Q: The target is the protein component of ribonuclease P from Thermoflavifilum: MPVRYTFKKAERLKKRRLIEQLFAQGRSFSHPPLRVYYSIHPVTDQHHVAYPAQVAFAVPGKYFRKATQRNRIKRLLREAYRLQKHELYDYLRQQGMALHWMIIYQGKEMPTFEEIQQKMQAVMLRMRQIQEK

The starting design is an 85-residue minibinder: SMSISELVKEFFAEAKAEAGDEDAATGDLKSFSLTELVMMMMFQDELKRLQAKGVEITPAVIRREYKRFRKKNGPNPNFDIEFAQ

A model of the two together, with the target as the first chain:
């Protein structure tokens, strides 16, 4: 099967309960300009075999007052995620794990896609390394 | 003793109650907006980092660090989250 670079609704972290769980039990790390909050759990259902991760992207309003600016940054994050998620998903499936996470852009200036792509790659690699023991 | 997440939840609940907001006094997470939950996650990170350095997390420390946090991040947590808009 060819690799598909989609971003389906099932891959989006949407449920309030899961975001509450991130606050109460989640962990975090920084890879500037990105900040990552995550919670990782053993898979308990068939849905997570197909979609082992659910992600949300956030852009604070302090430095980006216009919604068009924030939407552009979120689009760049989503695009970089789409292109790079498959190795992470394969790893999570192999480990029997489900991931819920939020990626926050904390930069003060508009990023280029190249910058976001490089930082997303580092974040993806670090997420795999967190689980290696 | 209380976890950092519990201390942060209580701190924000008290701040909301003093401002005259709804049922925030109970500290139920459901009383916070999604934007508030994201701010709370960011703030507890700052406190966890201090605790890892050996700083005792007292109410005075929490108030001091929140002032710094608010100055650094701005007065309004106007996060634009990809999903539930």
């Amino acid at each position: 099967m060819p690799v598909r670079y989609t971003f389906k609704k099932a891959e989006r972290l949407k449920k309030r309960r899961l975001i509450e769980q991130l606050f109460a039990q989640g962990r975090s790390f920084s890879h500037p300009p990105l900040r990552v909050y995550y919670s990782i759990h053993p898979v308990t259902d068939q849905h997570h075999v197909a979609y082992p991760a659910q992600v949300a992207f956030a852009v604070p309003g302090k430095y980006f007052r216009k919604a068009t600016q924030r939407n552009r940054i979120k689009r760049l994050l989503r695009e970089a995620y789409r292109l790079q998620k498959h190795e992470l998903y394969d790893y999570l499936r192999q480990q029997g794990m489900a991931l819920h996470w939020m990626i926050i852009y904390q930069g003060k200036e508009m990023p280029t896609f190249e910058e976001i792509q490089q930082k997303m790659q580092a974040v993806m690699l670090r997420m795999r390394q967190i689980q290696e023991k | 003793s209380m976890s950092i997440s519990e201390l942060v939840k209580e701190f924000f609940a008290e701040a909301k109650a003093e401002a005259g907001d709804e049922d925030a006094a109970t500290g139920d997470l459901k009383s916070f907006s999604l934007t508030e939950l994201v701010m709370m996650m960011m703030f507890q990170d700052e406190l966890k980092r201090l605790q890892a350095k050996g700083v005792e997390i007292t109410p005075a420390v929490i108030r001091r660090e929140y002032k710094r946090f608010r100055k650094k991040n701005g007065p309004n947590p106007n996060f634009d989250i990809e999903f539930a808009q």

How does it sit on the target?

A: Structures and outcomes here all come from computation, with nothing measured in an assay. The binder's third helix covers target Ile19, Phe23 and Tyr37, while the preceding loop hydrogen-bonds to target Arg16. The binder's C-terminal strand pairs with the backbone of target Phe57, Val59 and Gly61, beside several basic side chains.

Q: What does D45E/F79K/I81L do?

A: Predicted affinity holds level, so the start remains the working design. In helix 3, Glu45 keeps the hydrogen bond to target Ser28 but loses aspartate's salt bridge to target Arg35. On the strand, Lys79 gives up target Pro60, while Leu81 gains packing against target Ala58.

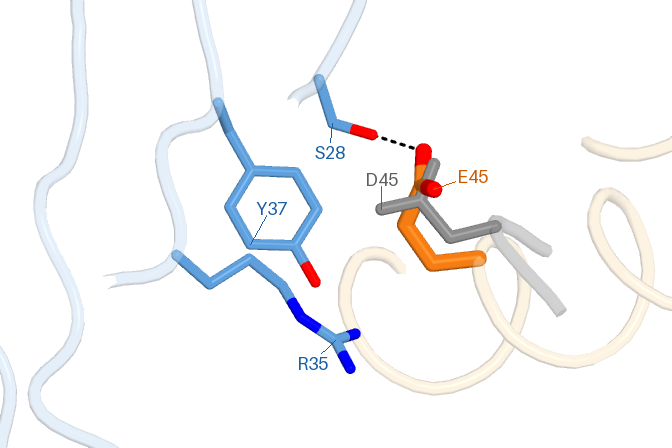
D45E is shown near target Ser28, Arg35 and Tyr37, with the old side chain gray, the new one orange and target residues blue. Only one of the repeated predictions is pictured each time, with dashes for its possible hydrogen bonds; the description keeps to bonds found in a majority of the models.

Q: And L34V/V38L, in helix 3?

A: Predicted binding is about the same, and neither change is kept. Val34 retains target Ile19 but loses Arg16, and Leu38 trades target Met102 for Ile104. This greasy patch seems to tolerate modest reshaping.

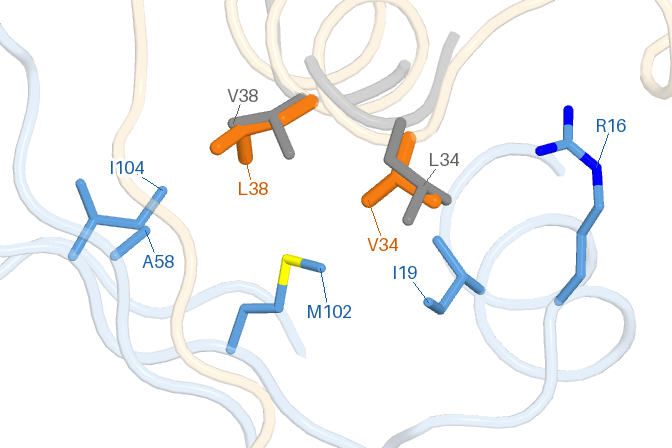
L34V/V38L appears with target Arg16, Ile19, Met102 and Ile104.

Q: What about M40T/M41F, further along?

A: Predicted affinity falls sharply, and the pair is dropped. Both positions still touch target Phe23, and Phe41 adds target Gly26, but binder Ser5 and Val8 lose their hold on Phe23. A rigid ring replacing flexible methionine may crowd the site, though Thr40 could share the blame.

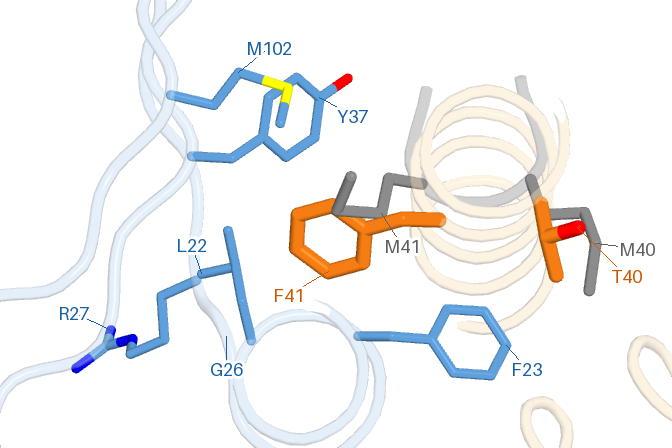
M40T/M41F is drawn beside target Leu22, Phe23, Gly26 and Tyr37.

Q: How does F32Y/L34I/I81T fare?

A: It underperforms in silico and is set aside. Loop residue Tyr32 and helical Ile34 keep their predecessors' contacts. Thr81 has no steady partner, and binder Asp80 loses its backbone bond to target Val59, so the cost may lie in the strand.

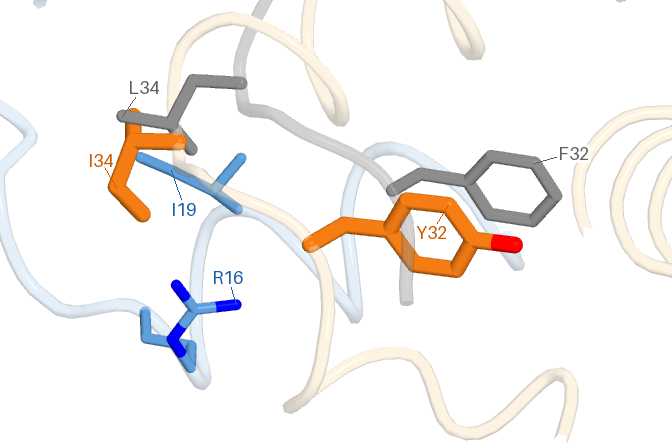
F32Y/L34I is shown with target Arg16 and Ile19.

Q: What comes of M42F/K48R/Q85M?

A: The predicted complex is about as stable, so the working design stays. In helix 3, Phe42 exchanges target Tyr37 for Gln106, and Arg48 only grazes the target, as lysine does. Terminal Met85 gains a backbone bond to target Arg12, but binder Asp45 loses its hydrogen bond to target Tyr37.

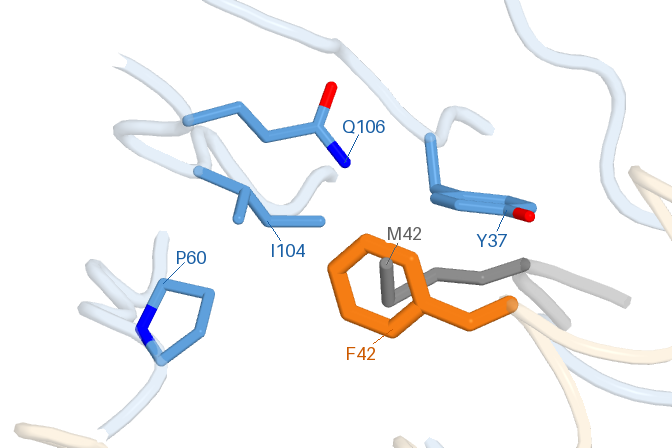
M42F sits among target Tyr37, Pro60, Ile104 and Gln106.

Q: And M41L/N78D?

A: Predicted affinity rises, and this becomes the working design. Leu41 meets the same target Leu22, Phe23 and Tyr37, and Asp78 keeps the backbone bond to target Gly61. Further down the strand, binder Phe83 gains target Lys15 and Leu18, and binder Ala84 pairs with target Val55. Leucine may fill its site with less flexibility, and aspartate may suit the basic surroundings, but their effects cannot be separated.

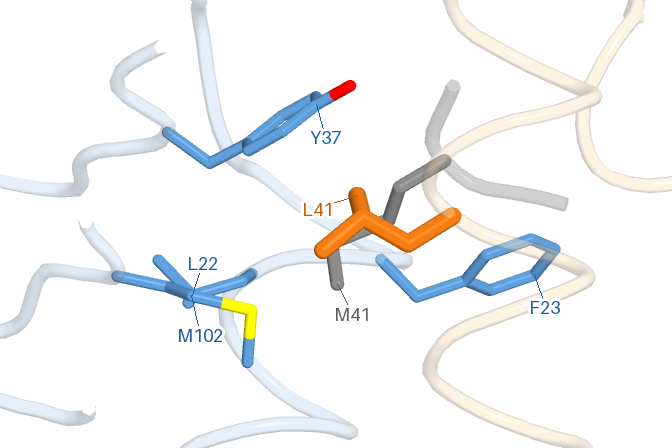
M41L appears against target Leu22, Phe23, Tyr37 and Met102.

Q: What happens with K72R/A84D?

A: Predicted binding is weaker, so both are discarded. Arg72, in helix 4, loses the backbone bond to target Lys62. Asp84 touches target Arg12 instead of pairing with Val55, and binder Phe83 loses target Lys15 and Leu18, suggesting a dislodged strand end.

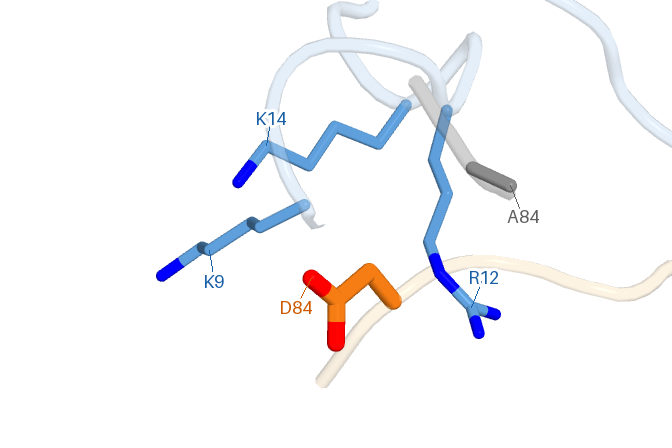
A84D is shown near target Lys9, Arg12 and Lys14, with the old binder overlaid on the new pose.

Q: And S5R/A84D?

A: This step is predicted to destabilize the complex and is not kept. Arg5, in helix 1, adds target Ala24 to its Phe23 contact. Asp84 again loses target Val55, and the same Phe83 packing disappears, which casts suspicion on the shared aspartate.

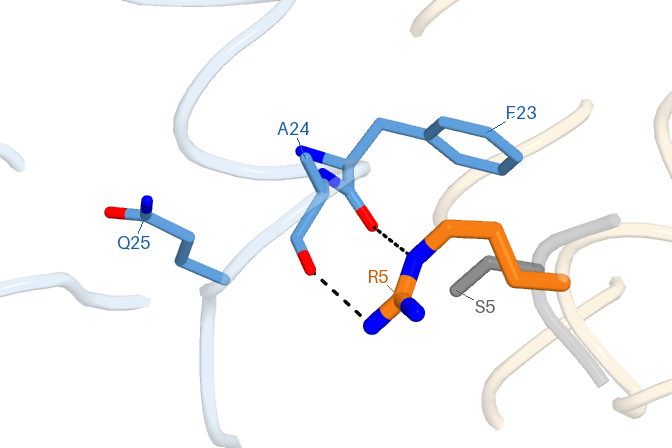
S5R is drawn with target Phe23, Ala24 and Gln25.

Q: What does S31Y/K72R/N73Y give?

A: There is little difference in silico, and nothing carries forward. In helix 4, Tyr73 lies against target Pro60 and hydrogen-bonds to Gln106, where asparagine only brushes target Lys62. Arg72 loses its backbone bond to that lysine, perhaps offsetting the gain. Loop position 31 still has no steady partner.

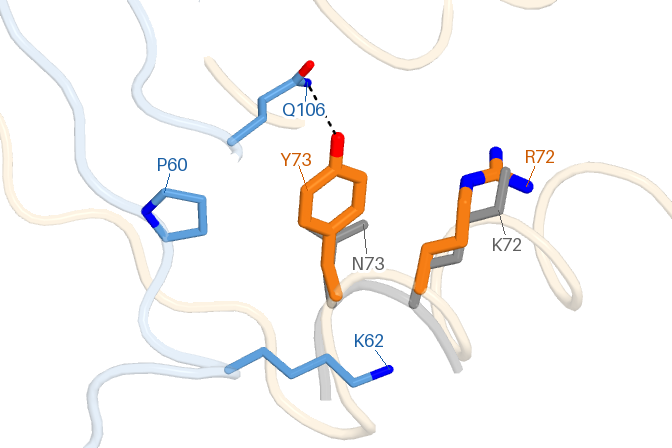
K72R/N73Y appears beside target Pro60, Lys62 and Gln106.

Q: How about L41M/Q51E?

A: Predicted affinity falls, so the working design stands. Met41 adds target Met102, while position 51, also in helix 3, stays off the interface. The binder shifts, and its strand loses a backbone bond to target Gly61 and packing on Pro60. The local contacts do not explain that movement.

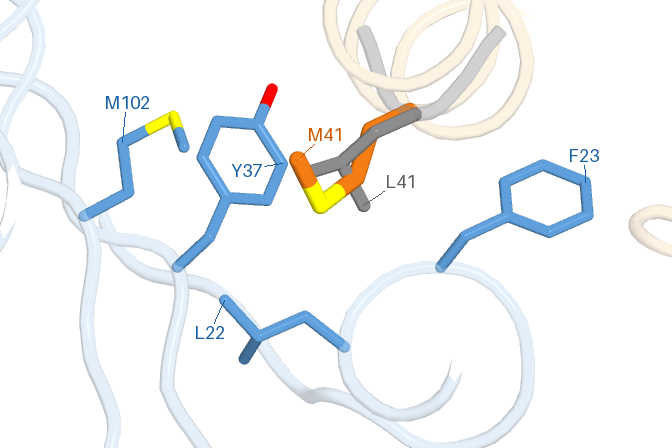
L41M is shown among target Leu22, Phe23, Tyr37 and Met102.

Q: And V8M/L41V/Q85L?

A: It underperforms by a wide margin in silico and is rejected. Met8, in helix 1, still touches target Phe23, Val41 adds target Met102, and Leu85 leaves target Tyr51 and Lys85 for Arg12. The strand loses contacts with target Gly61, Arg78 and Lys15. Short, beta-branched valine may suit helix 3 poorly, but it is only one of three suspects.

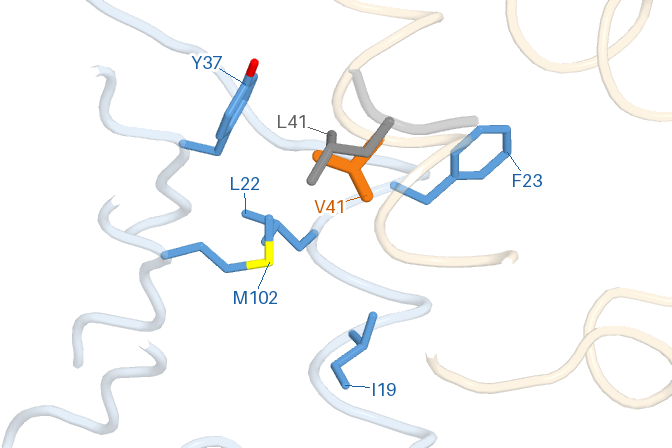
L41V is drawn with target Ile19, Leu22, Phe23, Tyr37 and Met102.

Q: What follows from L41M/N73Y/D78N?

A: Weaker binding is predicted, and the step is dropped. Tyr73 again reaches target Pro60 and Gln106. With binder Met41 and Asn78 restored, however, the strand loses target Lys15, Leu18 and Val55, supporting the value of Leu41 and Asp78 together.

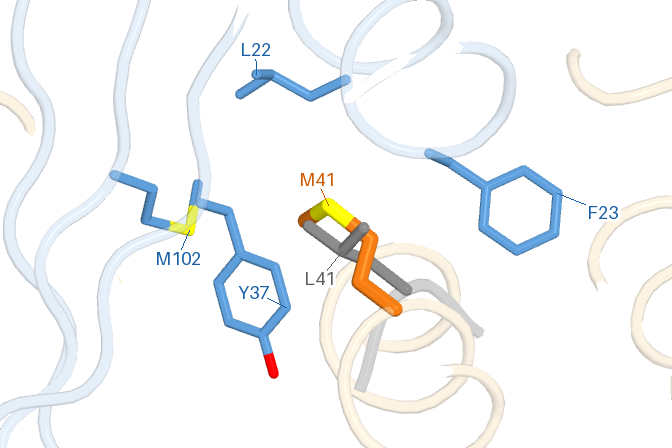
L41M appears with target Leu22, Phe23, Tyr37 and Met102.

Q: What about I81W/F83L, on the strand?

A: The pair is predicted to destabilize the complex and is left behind. The pose shifts: position 81, previously marginal, now presses on target Lys14 and Ile19, while Leu83 abandons target Lys15, Leu18, Ile19 and Ala56 for Asn71. Pairing with target Gly61 also goes. Relocating the aromatic bulk probably unseats the strand.

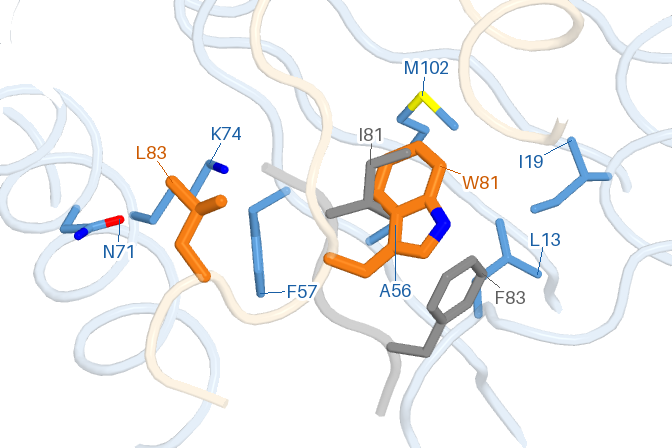
I81W/F83L is shown near target Ile19, Ala56 and Asn71, with the old binder overlaid on the new pose.

Q: And V8T/K30E/A84V?

A: Predicted affinity is essentially unchanged, and the working design stays. Thr8 retains target Phe23, and loop position 30 remains peripheral. Val84 preserves pairing with target Val55 and adds packing on target Val55, Phe57 and Arg78, with no evident net benefit.

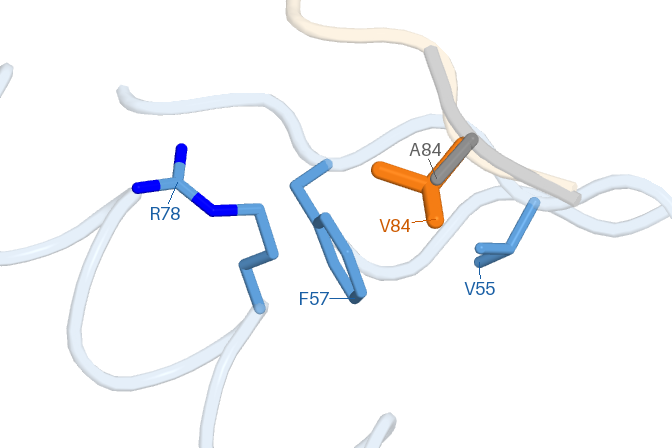
A84V sits beside target Val55, Phe57 and Arg78.

Q: How does L34E/N73Y/D80S do?

A: It outperforms in silico and becomes the working design. Where Leu34 rests on target Arg16, Glu34 lies against target Ile19 and forms a salt bridge with Lys15, which binder Ile81 now also engages. Tyr73 adds target Pro60 and Gln106. Ser80 keeps its backbone pairing and trades a salt bridge with target Arg70 for a hydrogen bond to Lys74. Earlier steps with Tyr73 bring no gain, so the other changes plausibly contribute, though none is isolated.

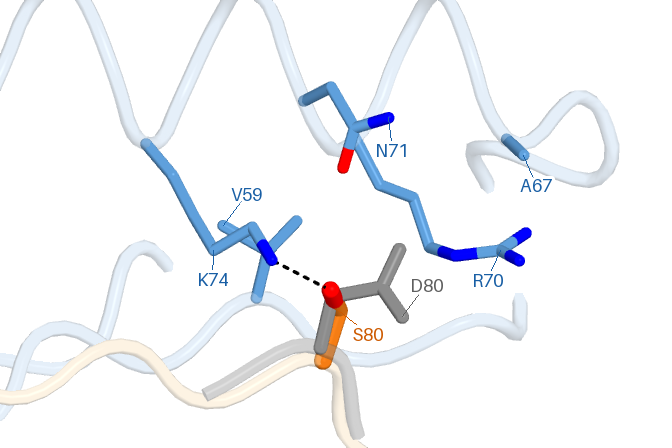
D80S is drawn with target Val59, Arg70 and Lys74.

Q: What about T35G/R68K/I81V?

A: Predicted binding weakens, and none is kept. Helical positions 35 and 68 make no lasting target contact before or after. Val81 still touches target Lys15 but loses the backbone bond to it. Glycine may also loosen helix 3.

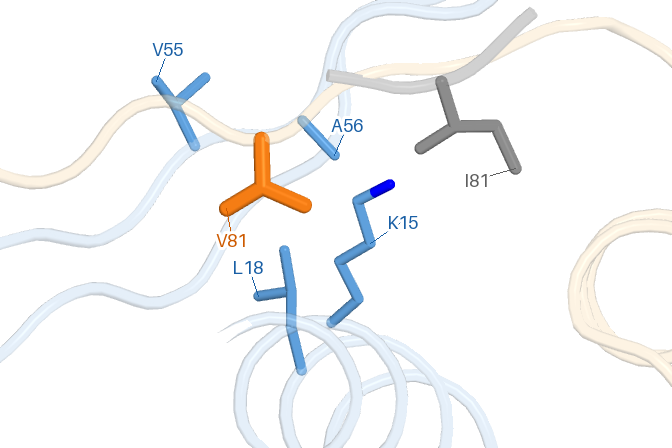
I81V appears near target Lys15, Leu18, Val55 and Ala56, with the old binder overlaid on the new pose.

Q: And L37D/Y73S?

A: Predicted affinity falls steeply, so the pair is discarded. In helix 3, Asp37 swaps leucine's packing on target Arg16 for a salt bridge, but puts a charge against hydrophobic target Ile19. Ser73 loses target Pro60 and Gln106. Both burying charge and removing the ring could be costly.

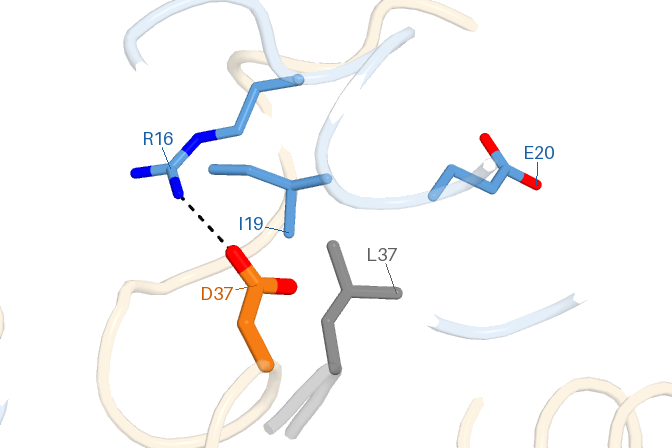
L37D is shown with target Arg16, Ile19 and Glu20.

Q: What does R68K/K71E/A84D do?

A: It underperforms in silico and is not adopted. In helix 4, Lys68 stays clear of the target and Glu71 keeps the backbone bond to target Lys62. Asp84 retains pairing with target Val55 here, but binder Glu34 and Ile81 lose their bonds to target Lys15. Broken pairing therefore cannot explain every setback involving Asp84.

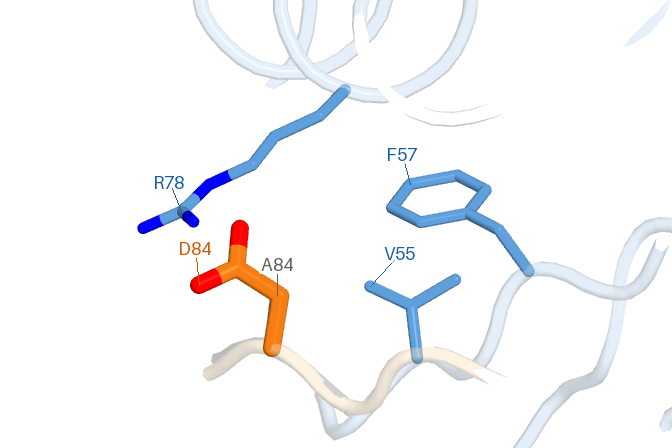
A84D is drawn beside target Val55, Phe57 and Arg78.

Q: And F83Y/Q85L?

A: Predicted binding is comparable, leaving the working design in place. Tyr83 keeps phenylalanine's contacts, adding target Glu11 and a hydrogen bond to Gln54. Leu85, like glutamine, touches target Tyr51 and bonds through its backbone to target Lys85.

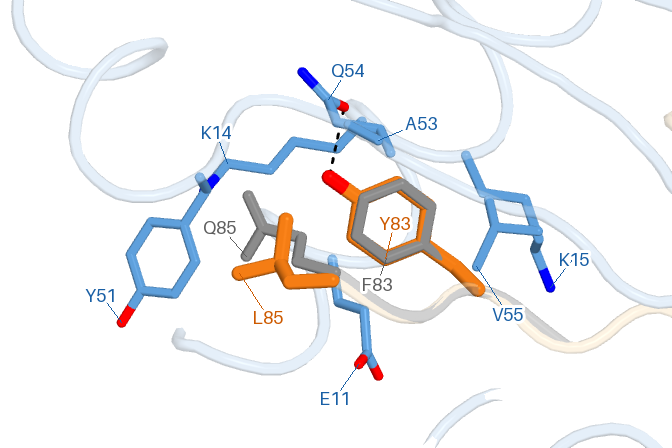
F83Y/Q85L appears with target Glu11, Lys14, Lys15, Tyr51 and Gln54.

Q: Which design is best overall?

A: The one carrying L34E/M41L/N73Y/N78D/D80S, with a confidently modelled interface and far stronger predicted binding than the start: SMSISELVKEFFAEAKAEAGDEDAATGDLKSFSETELVMMLMFQDELKRLQAKGVEITPAVIRREYKRFRKKYGPNPDFSIEFAQ

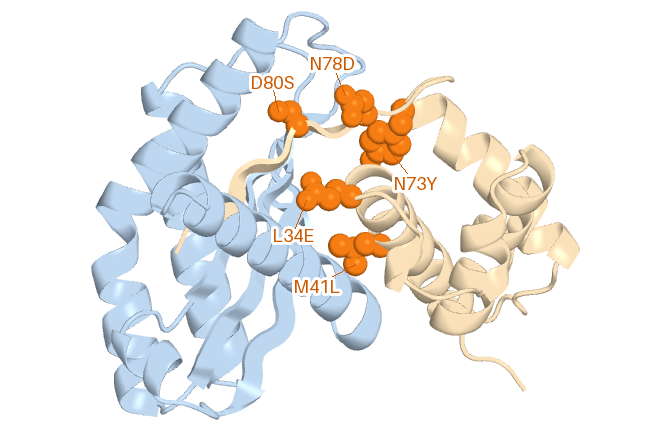
The final complex shows the target in pale blue and the binder in pale orange, with side chains that differ from the start as orange spheres.

Q: What does this target want from a binder?

A: The predictions favor a hydrophobic helix face joined to a well-seated strand, though grouped changes make each preference an inference. Binder Leu37, Val38, Met40, Leu41 and Met42 cover the patch around target Ile19, Phe23 and Tyr37, with leucine the favored choice at 41. At the edges, the predictions favor Glu34 beside target Lys15 and Tyr73 against target Pro60, while the binder's loop backbone holds target Arg16.

The strand does best with Asp78, Ser80, Glu82 and a small uncharged residue at 84 pairing with the target backbone, plus Ile81 and an aromatic ring at 83. The predictions argue against aspartate at binder positions 37 or 84, phenylalanine or valine at 41, and moving aromatic bulk from 83 to 81. Extra contacts alone often bring no predicted gain, especially when the strand loses its grip.